Mutating a nanobody against the penicillinase repressor

The target was the penicillinase repressor from Bacillota: MSLIKFTNRELKVMYILWESDRALTASEIFEFIGDNKFSIFSIQNALQSLLSKNAVAVASYTKVFKTTARKYKPAISSNDYAFMQFSQYYSPKESKSDIPNLVSTLIKSEGENIDKETLDELEKLIEIKKAQYKQAQEKNVRRPIDDNNLEHSDHNNH

The starting nanobody, numbered sequentially rather than by an antibody scheme, was: QVQLVESGGGLVQAGGSLRLSCAASGSTSPPYIMGWYRQAPGKQRDFLAVILVNGRTQYADSVKGRFTISRDNAKNTAYLQMNSLKVEDTAVYYCAADRGDGPPQIYWGQGTQVTVSS

Predicted complex (target, then binder):
């Protein structure tokens, strides 16, 4: 997935759309922003740019008096965007993973909203990785590891 | 496709008034959004006012109290009443519109010159 970059105005539009339960017209987005520094035409320009980036889509149409108006929805989730930005700048440290700290942070962000199905999916992913690790050790008993294409004792693989 | 034609520009003395019109053609329904911008020589195009098909308006701070936007949906026309004109209001004035349906596009007129003399 290509990295998507937003202007400040575009990101404000995306926040409104991500918070909405429904598709919105440009007029509704303008009303929800409420910031007098933006004209409705600047919001239309942002929407046109976001369409070209495949970040929003026209979901439907509605009548406003005698005129039909487009309604917009996000085409990417806020989490997709956050993961794109994170993956651009994340660099794993040498020998120690930051994965437990990242998972802890995400769990704190979810608070009481995290459900059992999500926990079961996380557990399953961990079990798969443990099984893969065990299988790799059994196949590489005589030689394994590395950071730069080599390792030890203990050995390494694929 | 929408075509926009501005009229009503010209020369006016400072303190005077002028009314611009913008007629939209190429659609049987009124445009969803109509508005006015201006561009002085060597400057960026500045937002002035916008009016939605339901009558809701927004104004730039620089023209609040002096300029009034209105529209006649039966004629697909927007108007800009400009009062208490200043030399700084000298610019080419552009009409803009969005149909609301069809391709998401802002349409622009060719502009009309407003010159305010001291």
């Amino acid at each position: 997935m290509s990295l998507i970059k937003f202007t400040n105005r575009e990101l404000k539009v995306m926040y409104i759309l991500w918070e909405s339960d429904r598709a919105l017209t440009a007029s509704e987005i303008f009303e929800f922003i409420g910031d007098n520094k933006f004209s409705i035409f600047s919001i239309q320009n942002a929407l046109q740019s976001l369409l070209s980036k495949n970040a929003v889509a026209v979901a439907s149409y509605t009548k406003v008096f005698k005129t039909t108006a487009r309604k917009y929805k996000p085409a990417i989730s806020s989490n997709d965007y956050a993961f794109m930005q994170f993956s651009q700048y994340y660099s794993p440290k040498e020998s120690k993973s930051d994965i437990p700290n990242l998972v802890s942070t995400l769990i704190k962000s979810e608070g009481e909203n995290i459900d059992k199905e999500t926990l079961d999916e996380l557990e399953k992913l961990i079990e798969i990785k443990k099984a893969q690790y065990k299988q790799a050790q059994e196949k590489n008993v005589r030689r394994p590891i590395d950071d730069n294409n080599l390792e030890h004792s203990d050995h390494n693989n694929h | 496709q929408v075509q926009l034609v501005e009229s009503g520009g010209g020369l006016v003395q400072a303190g005077g008034s002028l009314r611009l019109s913008c007629a939209a053609s190429g659609s049987t329904s009124p445009p969803y959004i109509m508005g006015w911008y201006r561009q002085a020589p060597g400057k960026q195009r500045d937002f002035l006012a916008v009016i939605l098909v339901n009558g809701r308006t927004q104004y730039a701070d620089s023209v609040k109290g002096r300029f009034t936007i209105s529209r006649d949906n039966a004629k697909n026309t927007a108007y800009l009443q400009m009062n208490s004109l200043k030399v700084e209001d000298t610019a080419v004035y552009y009409c803009a519109a969005d149909r609301g349906d069809g391709p998401p596009q802002i349409y622009w007129g060719q502009g009309t010159q407003v010159t305010v003399s001291s």

All structures and binding outcomes here were predicted by computation, and none was measured.

Round 1 combined I33→V in the nanobody's CDR1 with P104→T in CDR3, and predicted binding was greatly reduced. In the parent, I33 lay against the target's I40, F41 and Q44, while P104 touched target L51 and R70 and hydrogen-bonded through its backbone to Q48. The mutant could not be placed reliably on the target, so neither mutation could be singled out. The starting design remained the parent.

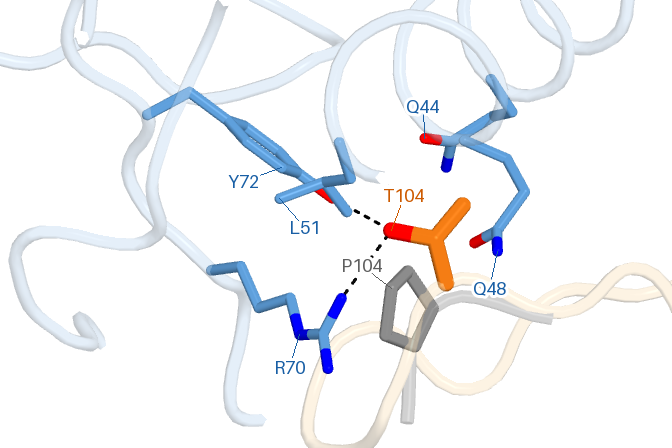
P104→T, with the old side chain in gray, the new one in orange, and target residues including Q48, L51 and R70 in blue. The close-ups each come from a single predicted structure, whose polar contacts are dashed; some don't hold up in repeat predictions, and the text doesn't count them.

Round 2 tried Y32→L in CDR1, which was predicted to impair binding. The tyrosine had touched target A69 and hydrogen-bonded to the backbone of S27. Leucine kept A69 and reached target V64 and T67, but lost the hydrogen bond. The added nonpolar contacts apparently did not make up for removing the aromatic side chain, and the mutation was dropped.

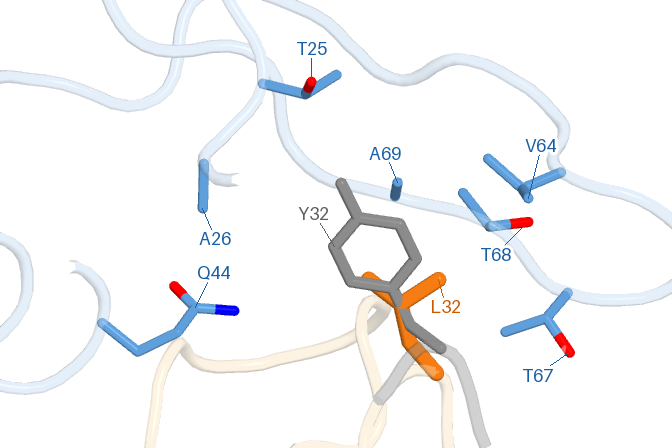
Y32→L beside target V64, T67 and A69.

With P104→E, in round 3, the nanobody was predicted to bind far more weakly. Glutamate gave up target L51 but formed a salt bridge with R70 and a hydrogen bond to Y72. Meanwhile, the nanobody's D98, G100 and D101 each lost a polar interaction with R70. The new charge may have competed for an arginine that the loop already held, so that one attractive contact cost several others. P104 stayed.

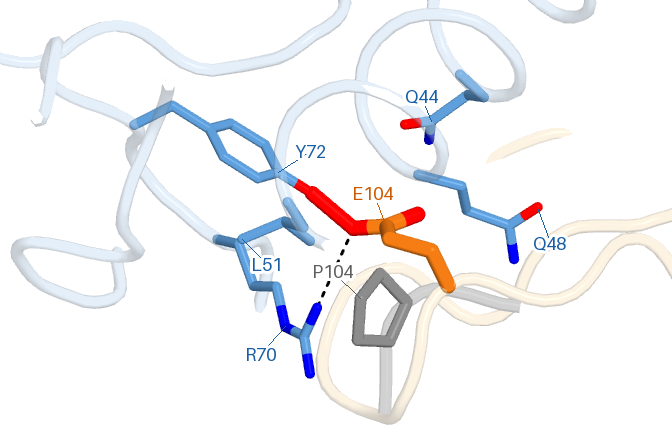
P104→E among target Q48, L51, R70 and Y72.

Round 4 paired L52→M in CDR2 with P104→F, and the pair was predicted to bind worse. Methionine kept leucine's contact with target I40 and added S27 and F30. Phenylalanine rested against target Q44, Q48 and R70, but lost L51 and the hydrogen bond to Q48. The backbone bond between nanobody D101 and target T68 also disappeared, suggesting that CDR3 had shifted. Neither mutation was kept.

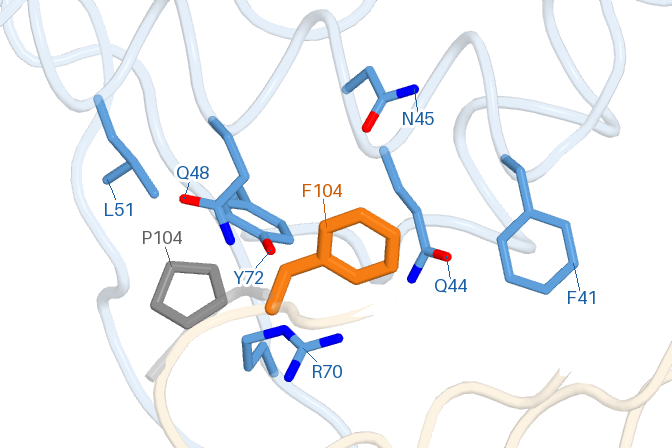
P104→F with target Q44, Q48, L51 and R70.

In round 5, A97→G and D98→T in CDR3 reduced predicted binding. Position 97 only grazed target F41 in either form. Threonine kept the hydrogen bond to target Q44 and touched F41, but could not replace aspartate's salt bridge with R70. Nanobody G100, D101 and P104 also lost backbone hydrogen bonds. Either the missing charge or glycine's flexibility could have loosened the loop, and the parent was retained.

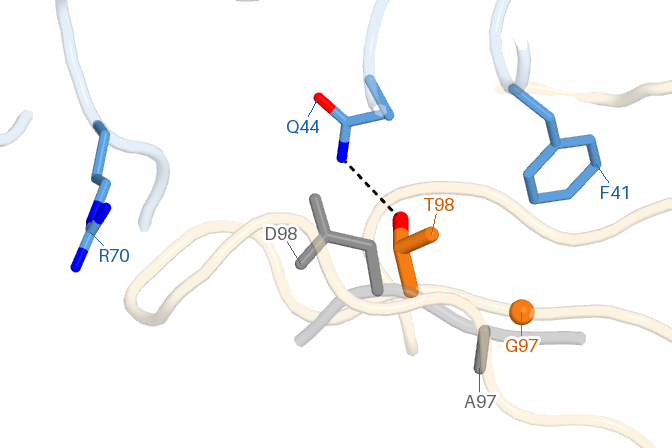
D98→T and A97→G near target F41, Q44 and R70.

Round 6 introduced Y32→P and A97→S, leaving the nanobody much less likely to bind, by the model. No dependable complex emerged. Proline could not supply tyrosine's hydrogen bond to target S27 and may also have distorted CDR1, although the serine's share was unknown. Both were discarded.

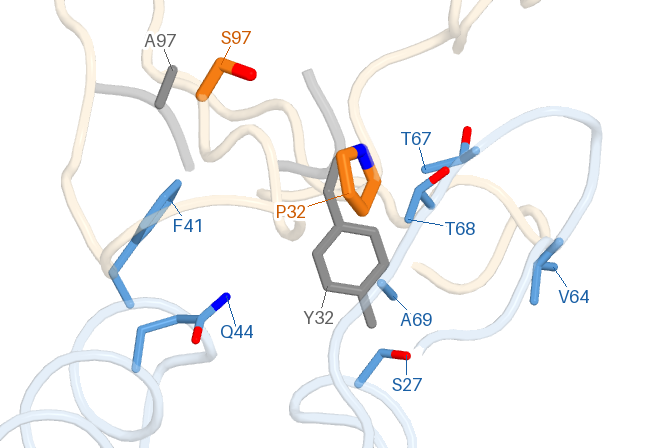
Y32→P and A97→S with target S27, F41 and A69.

Round 7 made the single CDR3 mutation G100→T, which was predicted to impair binding severely. The glycine had hydrogen-bonded to target R70, including a backbone-to-backbone bond, and the mutant had no convincing bound arrangement. A branched side chain probably did not suit the tight space or backbone angles here, so glycine stayed.

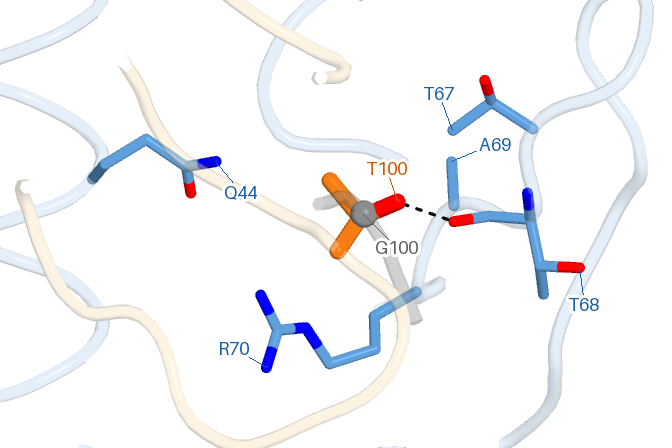
G100→T next to target T68, A69 and R70.

Y32→H and the CDR2 mutation V53→I came together in round 8, and predicted binding fell sharply. The parent's Y32 had met target S27 and A69, and its V53 had met V64 and T67. A smaller, more polar ring or a bulkier aliphatic group might have disturbed this patch, but the modelled complex was too uncertain to tell. The pair was set aside.

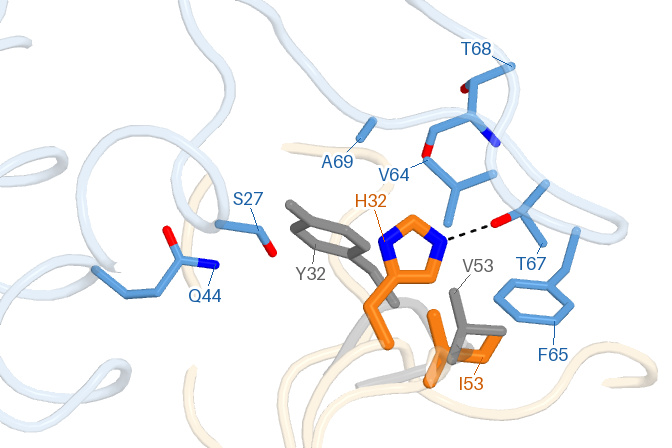
Y32→H and V53→I with target S27, V64, T67 and A69.

Round 9 tested I33→F, and the mutant was predicted to bind better. Phenylalanine touched the same target residues as isoleucine, I40, F41 and Q44, so its larger ring plausibly covered this largely hydrophobic helical surface more fully. Nearby, nanobody F47 reached target F41 and nanobody Y32 gained a hydrogen bond to target T25, while D98 exchanged its hydrogen bond to target Q44 for a packing contact. This design became the parent.

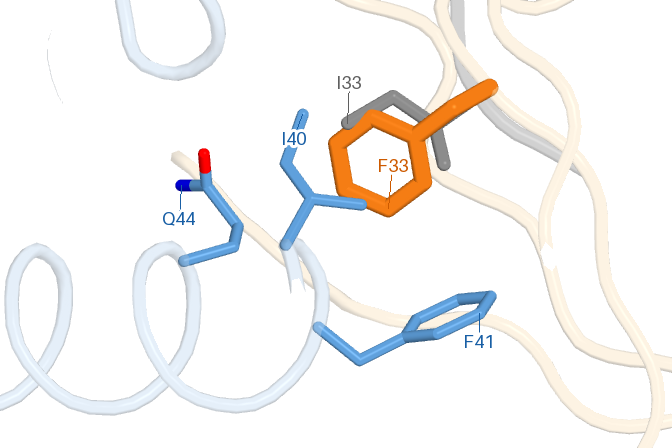
I33→F against target I40, F41 and Q44.

Round 10 added A97→L and P104→F, and the result was predicted to bind far worse than the new parent. A97 had lain at the edge of target F41, and P104 against target Q48, L51 and R70. The new contacts could not be established. Extra bulk at either position may have displaced CDR3, and neither mutation went forward.

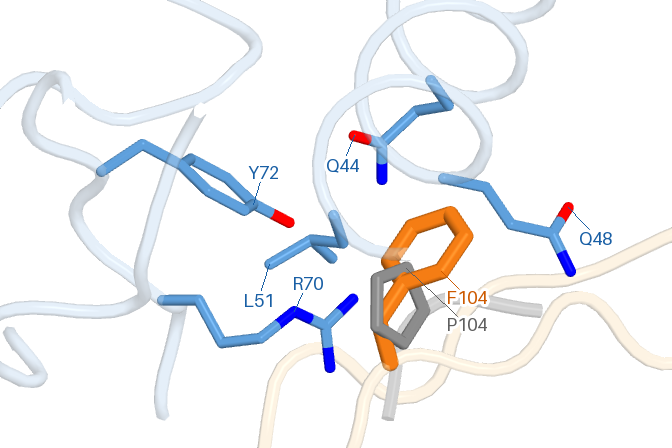
P104→F near target Q48, L51, R70 and Y72.

In round 11, Y32→F and the CDR2 mutation N54→D were predicted to improve binding. Without its hydroxyl, residue 32 lost hydrogen bonds to target T25 and S27, but its ring settled against S27, V64 and A69. Aspartate touched target F65 as asparagine had, and nanobody D101 gained contact with target Y61. The ring thus seemed to matter more than the hydroxyl, though the gain could have come from either mutation. Both joined F33 in the parent.

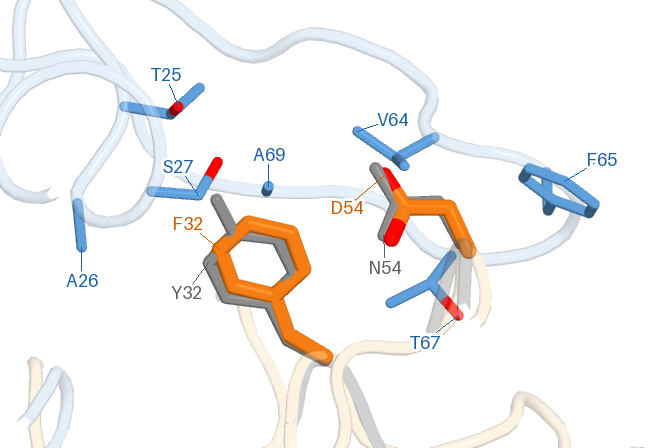
Y32→F and N54→D with target S27, V64, F65 and A69.

Round 12 combined G100→N with P104→L, and predicted binding was much reduced. Both original residues had contacted target R70, and the mutant found no well-defined position on the target. As in rounds 3 and 7, replacing glycine or proline may have altered the loop's shape around that arginine. The parent was kept.

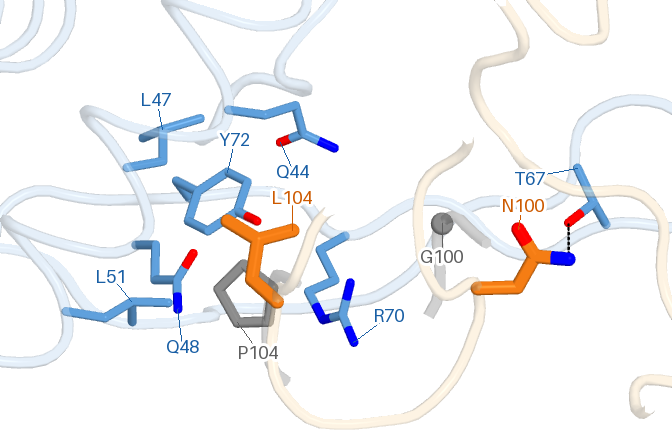
P104→L and G100→N around target Q48, L51 and R70.

Round 13 made the reversion F32→Y along with F33→L, giving a design predicted to bind more weakly. Tyrosine hydrogen-bonded to target S27 again but left V64. Leucine still touched target I40, F41 and Q44, while nanobody F47 lost its contact with F41. Poorer hydrophobic packing may have outweighed the added hydrogen bonds, and both phenylalanines stayed.

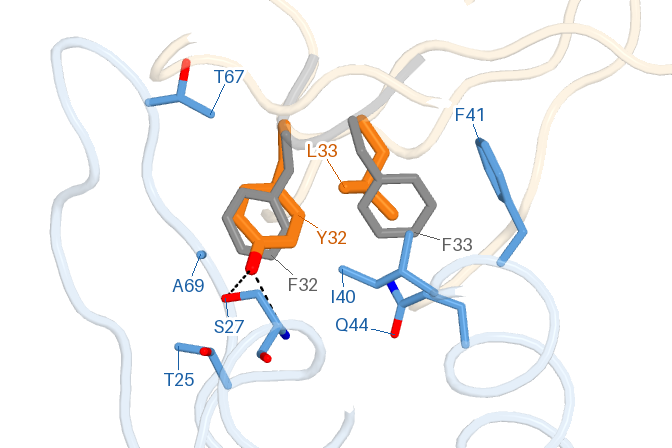
F32→Y and F33→L with target S27, I40, F41 and Q44.

In round 14, P31→R in CDR1 and D101→G in CDR3 made binding far less likely, by the model. P31 had only brushed target T67, whereas D101 had touched target Y61 and T68 and made backbone hydrogen bonds to T68 and R70. Glycine may have slackened CDR3, or arginine may have upset CDR1, but there was no trustworthy structure to decide between them. Both were dropped.

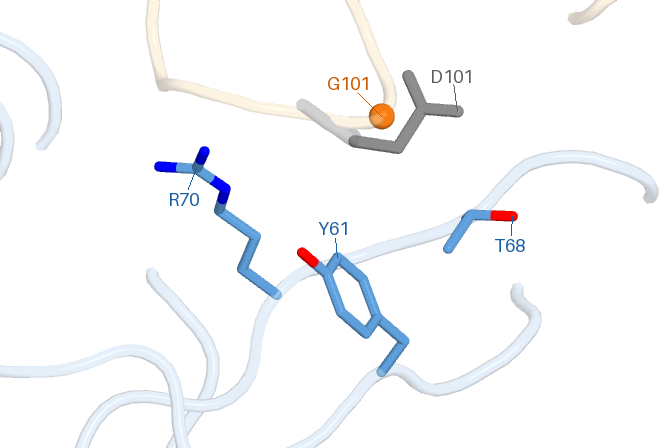
D101→G beside target Y61, T68 and R70.

Round 15 brought P31→L and D98→E, and the nanobody was predicted to bind more tightly. Leucine, like proline, scarcely reached target T67, and glutamate preserved the contact with target Q44 and the salt bridge with R70. Nanobody Q105 gained a backbone hydrogen bond to target Q48, while D54 lost touch with target F65. These small shifts did not clearly explain the gain or assign it to one mutation. Both were carried forward.

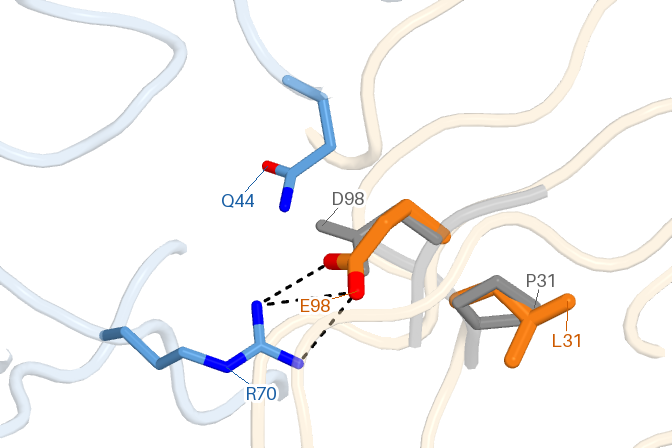
D98→E and P31→L with target Q44 and R70.

The best design carried P31→L, Y32→F, I33→F, N54→D and D98→E. Its interface was modelled with confidence, and it was predicted to bind far better than the starting nanobody.

Its sequence was: QVQLVESGGGLVQAGGSLRLSCAASGSTSPLFFMGWYRQAPGKQRDFLAVILVDGRTQYADSVKGRFTISRDNAKNTAYLQMNSLKVEDTAVYYCAAERGDGPPQIYWGQGTQVTVSS

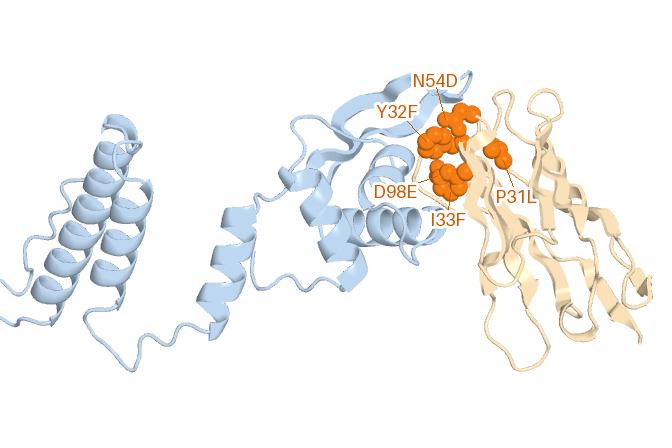
The whole final complex, with the target in pale blue, the nanobody in pale orange and the mutated side chains as orange spheres.

Against this target, the predictions favored hydrophobic cover for the helix bearing I40, F41 and Q44. The nanobody supplied it with F33, supported by Y37, F47, V50, L52, A96 and I106, and I33→F was the only mutation predicted to help when tested alone. They also favored a six-membered aromatic ring at nanobody position 32, facing target S27, V64 and A69, with no need for a hydroxyl. In CDR2, V53 met target V64, F65 and T67, R56 paired with target E31, and Q58 bonded to the backbone of target F38, although none was varied alone.

Around target R70, the predictions favored an acidic side chain at nanobody position 98 and an intact stretch from G100 to P104, whose backbone held the arginine. They argued against replacing G100 or P104, especially with another acid at 104. Designs with a smaller residue at 32 or 33, or a mutation at 97 or 101, also fared worse, though mostly in pairs that left the cause open. New contacts were generally not expected to strengthen binding when they cost CDR3 its existing backbone hydrogen bonds.